Q: The target is an Rrf2 family transcriptional regulator from Eubacteriales.

Target sequence: MQLNITTDYAIRAVLQLAKSNKVLSTTKIAEEMNIPGNYLPSIIQKLRESGIVSVKRGAKGGSDLARPASEISLYEIINAMETTTRINRCLEPDCYCSRDATEDCKVREAYQEMQVLMDKCMQNITLADLV

Starting minibinder: SKFERNLAEKVSQIELPEVFLQFMKIMYPMLKDAKNLRKLRFAYRLFRSKLKKLKGISDEQKKEAKEILEEYKKVIKKLQ

A: Every structure and outcome here is a computed prediction, with no experimental confirmation.

Q: The binder's M27, in helix 2, rests against the target's L74 and I125. What does M27→Q do?

A: The modelled interface deteriorates, so methionine stays. The mutant cannot be placed reliably on the target, which leaves its contacts unknown. A polar amide is probably a poor match for these two hydrophobic side chains.

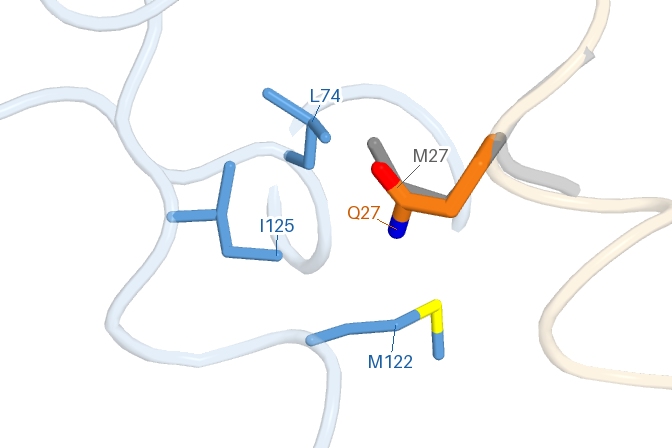
M27→Q is overlaid on the starting pose near target L74, M122 and I125, with the old side chain gray, the new one orange and target residues blue. In every panel, a dashed line is a polar contact in that particular model; the discussion ignores those that don't recur across predictions.

Q: In the same helix, D33 touches target I11 and R12 and lies near the like-charged D8. How about D33→K?

A: It underperforms in silico and is dropped. Its pose is uncertain, but reversing the charge may simply trade repulsion from target D8 for repulsion from R12.

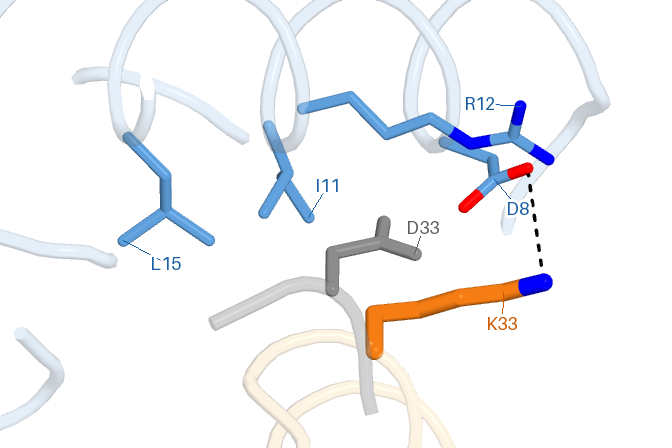
D33→K is shown with target D8, I11, R12 and L15.

Q: K55 sits in a binder loop, with no consistent target contact. What comes of K55→E?

A: The modelled interface is essentially unchanged, and lysine is retained. Glutamate finds no steady partner either, so the charge here likely matters little.

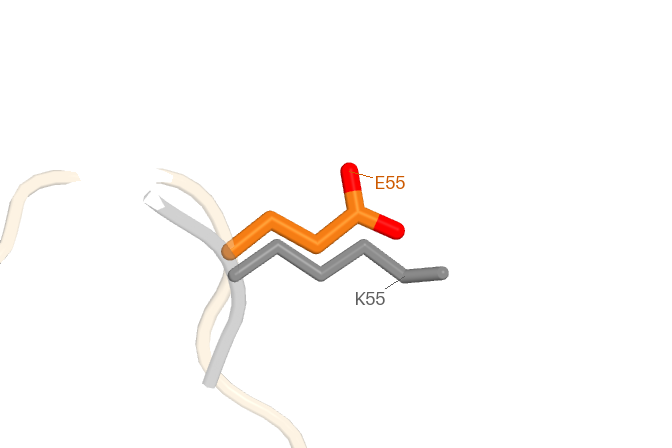
K55→E appears with no target residue close enough to draw.

Q: E18, in the binder's helix 2, leans on target M114. And E18→Y?

A: It performs on a par with the template, the best design so far, and is not adopted. Tyrosine lies against target I87 and hydrogen-bonds to its backbone, while binder I14, Q22 and F23 lose contact with target C121, M118 and I125, respectively. The gains and losses may cancel.

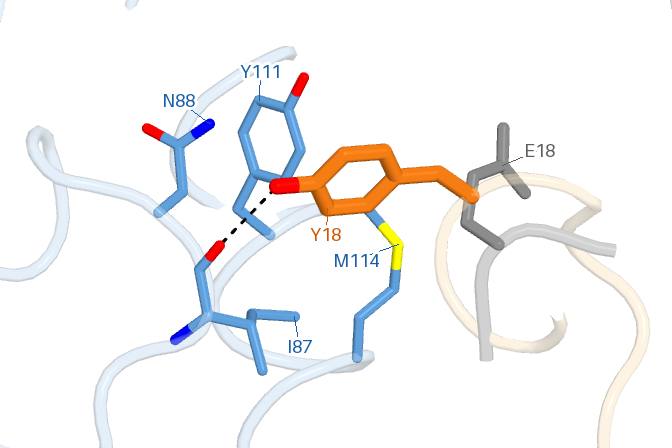
E18→Y is drawn beside target I87, N88, Y111 and M114.

Q: L31, also in helix 2, only grazes target L130. What happens with L31→K?

A: The mutant underperforms in silico, so leucine remains. No dependable pose emerges, and so faint a contact hardly explains the result. Leucine might instead support the binder's own fold.

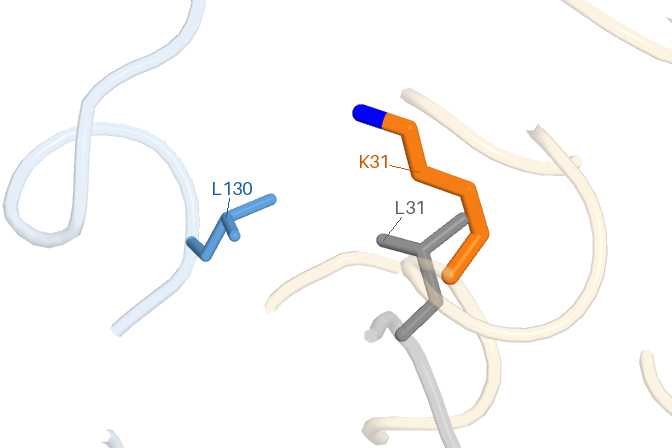
L31→K is shown next to target L130.

Q: K25, on that helix too, lies against target M1. How does K25→L fare?

A: The modelled interface holds level, and the template stands. Leucine only brushes M1. Binder Q22 and I26 pick up contacts with M1 and D33 forms a salt bridge with target R12, but lost packing against target I78, M118 and C121 may offset this.

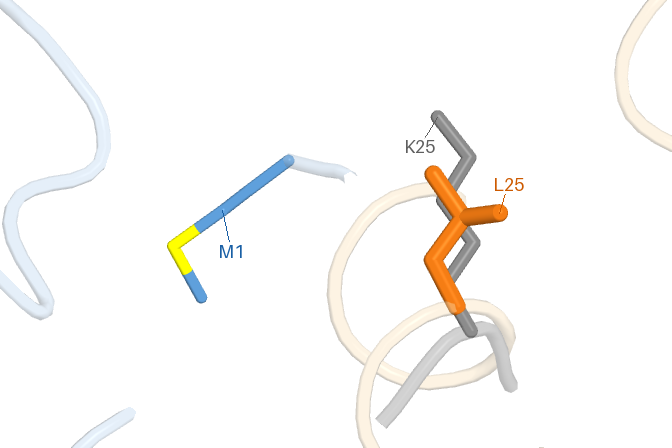
K25→L appears beside target M1.

Q: In the binder's helix 3, K39 hydrogen-bonds to the backbone of target D129 and V131. What about K39→I?

A: It ties in silico and is set aside. Isoleucine's side chain cannot make those bonds and just skims D129. Elsewhere, contacts form with target Y111, L117 and I125 as others with C121 and N124 disappear, so the lysine's bonds seem dispensable.

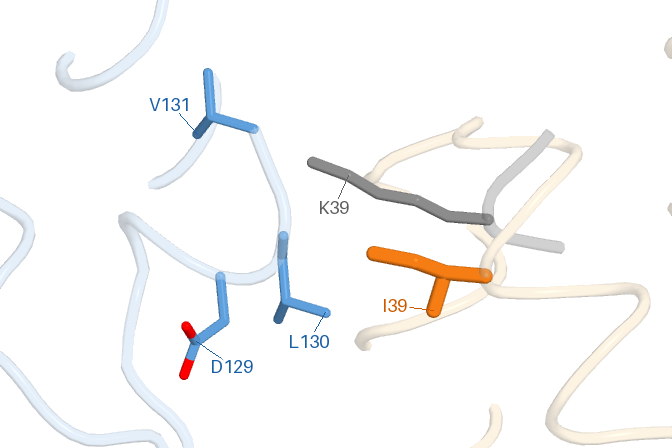
K39→I is drawn with target D129, L130 and V131.

Q: Back at binder K25, against target M1, what does K25→Y give?

A: No real change in the modelled interface, so lysine stays. The ring makes only glancing contact with target M1 and Q2, suggesting that its bulk finds little to pack against.

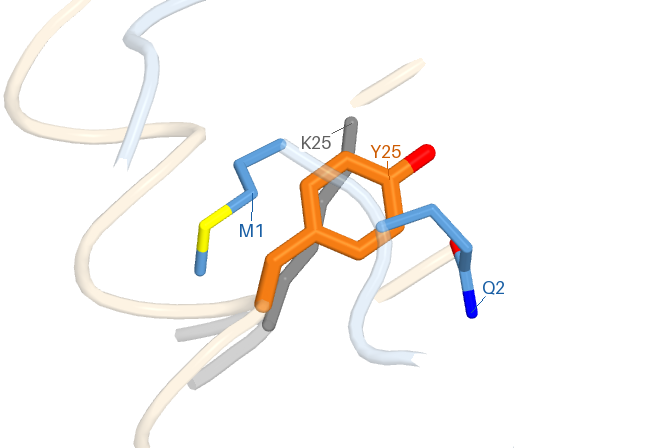
K25→Y is shown near target M1 and Q2.

Q: K2, in the binder's helix 1, just reaches target D129. And K2→N?

A: It matches the template in silico and is not kept. Asparagine meets D129 just as lightly, as might be expected at the rim of the interface. Binder I26 exchanges target I78 for M1.

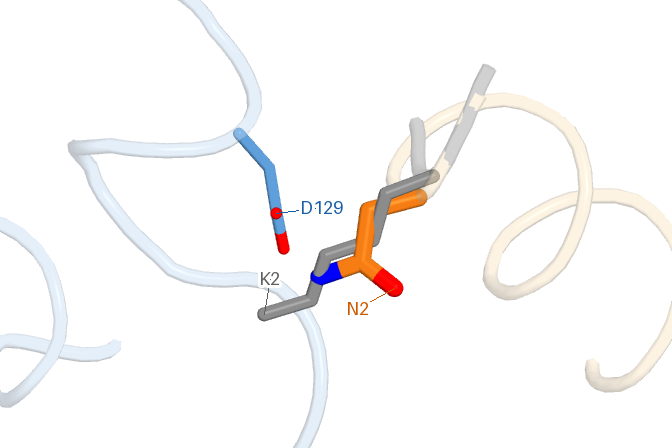
K2→N appears with target D129.

Q: Further along helix 1, K10 sits against target C121 and N124. What follows from K10→I?

A: The modelled interface improves, and this mutant becomes the template. Isoleucine nestles against target C121 and I125, where a branched hydrocarbon probably suits the nonpolar surface better than a flexible, charged chain. The gain comes even though binder I26 loses target I78 and M27 loses target L74.

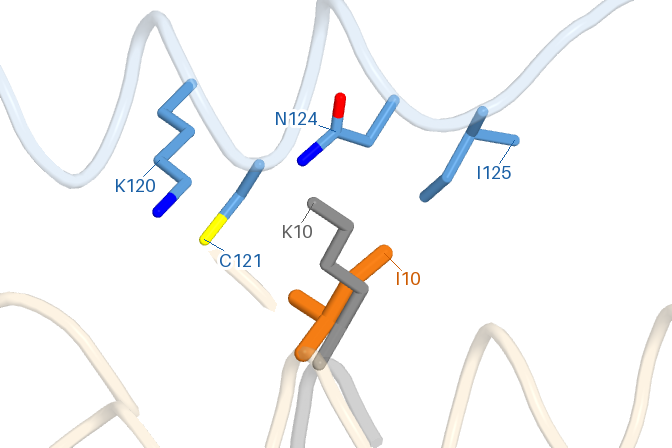
K10→I is drawn among target K120, C121, N124 and I125.

Q: In this template, P29 of helix 2 contacts target I11. How does P29→S compare?

A: It comes out about even in silico, and proline stays. Serine lightly touches target L3, D8 and I11, while binder A34 loses its contact with target L130. The proline ring appears inessential.

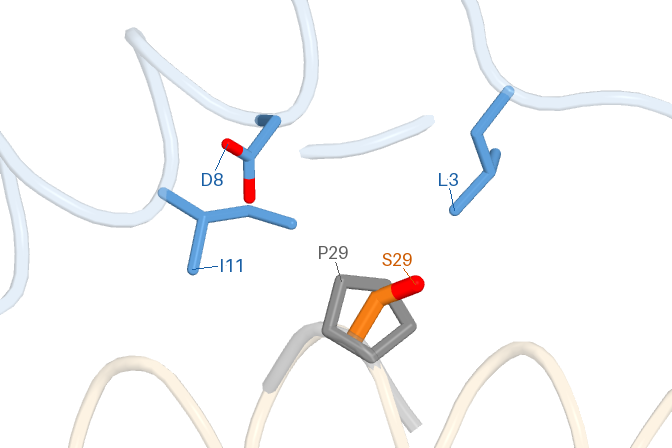
P29→S is shown with target L3, D8 and I11.

Q: Binder K39 still bonds to the backbone of target D129 and V131. What does K39→N do?

A: The modelled interface is much the same, so the template is unchanged. Asparagine merely grazes target D129 and L130. As with isoleucine, losing those hydrogen bonds seems to cost little.

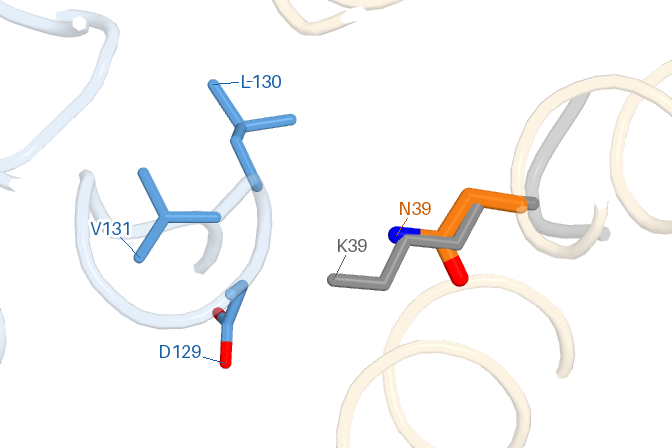
K39→N appears beside target D129, L130 and V131.

Q: A34, in the binder's helix 2, fits against target L15 and L130, and its backbone hydrogen-bonds to target K19. What about A34→E?

A: The modelled interface deteriorates sharply, and alanine is retained. The mutant has no trustworthy pose. Glutamate probably forces bulk and charge into a tight space between leucines, a cost the nearby lysine apparently cannot repay.

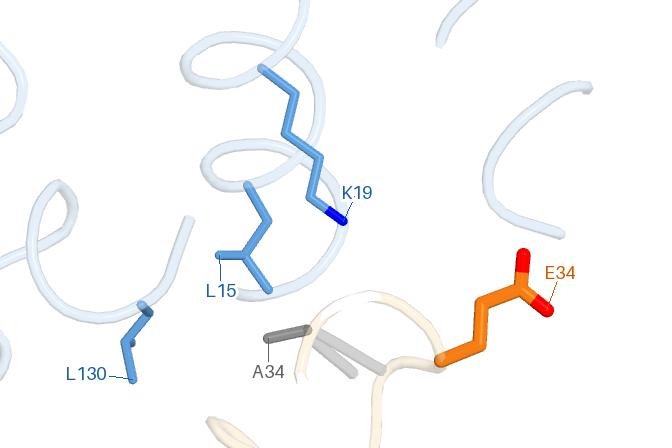
A34→E is overlaid on the template's pose with target L15, K19 and L130.

Q: Binder D33 now touches target I11 and forms a salt bridge with R12, still close to the like-charged D8. How does D33→Y do?

A: It outperforms the template in silico and is carried forward with I10. Tyrosine packs against and hydrogen-bonds to target D8 and R12, touches target M33, and bonds through its backbone to target K19. Binder K32 loses both its salt bridge to D8 and its unfavorable closeness to R12. A neutral ring with a hydroxyl can likely engage both target charges, whereas aspartate or lysine would repel one.

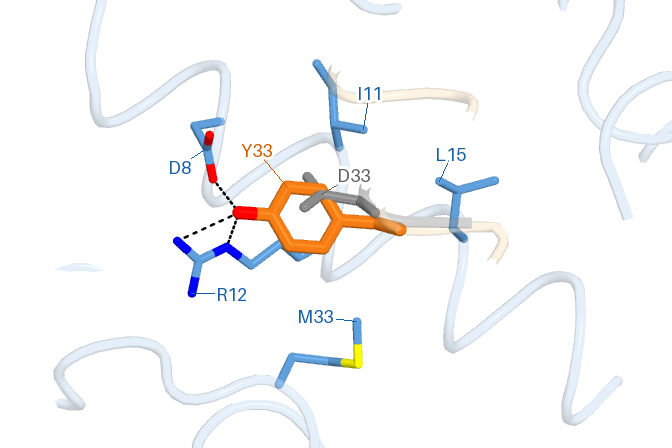
D33→Y is drawn with target D8, I11, R12, L15 and M33.

Q: Binder M27 currently rests on target I125. What happens with M27→G?

A: It underperforms by a wide margin in silico and is discarded. Glycine keeps no stable target contact and may also loosen the helix. Together with the glutamine mutant, this suggests that the position needs hydrophobic bulk.

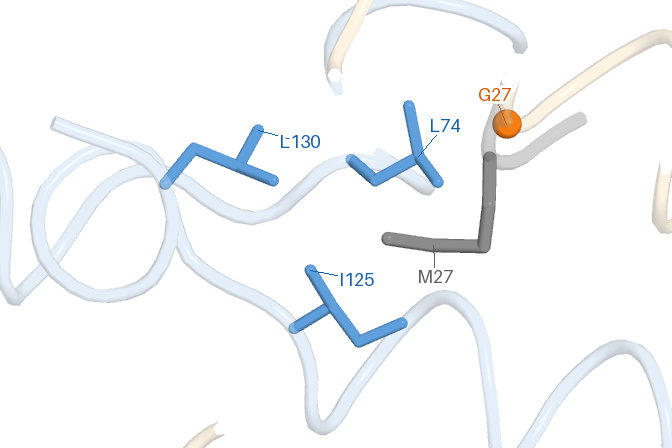
M27→G is shown near target L74, I125 and L130.

Q: L16, in the binder loop before helix 2, lies against target M114. And L16→Y?

A: The modelled interface improves greatly, making this the new template. Tyrosine keeps the M114 contact and adds a hydrogen bond to target E113, while binder Q22 settles against target M118. The ring probably preserves leucine's packing while its hydroxyl secures the loop to a polar neighbor.

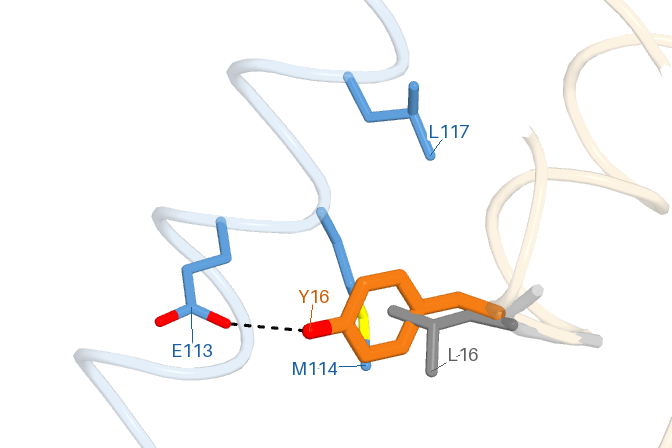
L16→Y appears with target E113, M114 and L117.

Q: Which design comes out best overall?

A: The one carrying K10→I + L16→Y + D33→Y. It far outperforms the starting binder in silico, and its interface is confidently predicted.

Final sequence: SKFERNLAEIVSQIEYPEVFLQFMKIMYPMLKYAKNLRKLRFAYRLFRSKLKKLKGISDEQKKEAKEILEEYKKVIKKLQ

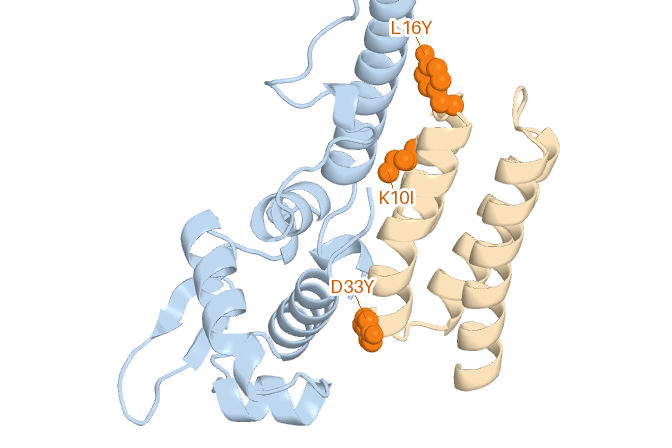
The final complex shows the target in pale blue and the binder in pale orange, with side chains that differ from the start as orange spheres.

Q: What does this target want from a binder?

A: The predictions favor a hydrophobic face on helix 2. Binder V19, F23, I26, M27 and M30 cover a target surface that includes I11, L74, I78, M114, M118, I125 and L130, although only M27 among them is tested by replacement. Binder I10 extends that face over target C121 and I125.

Where packing meets charge, they favor tyrosine: binder position 16 for target E113 and M114, and position 33 for target D8 and R12. They also favor keeping a sizeable hydrophobic side chain at 27, leucine at 31 and a small residue such as alanine at 34.

The replacements to avoid in the binder are glutamine or glycine at 27, lysine at 31 or 33, and glutamate at 34. Those tried at 2, 18, 25, 29, 39 and 55 make little predicted difference, even when a hydrogen bond is gained or lost.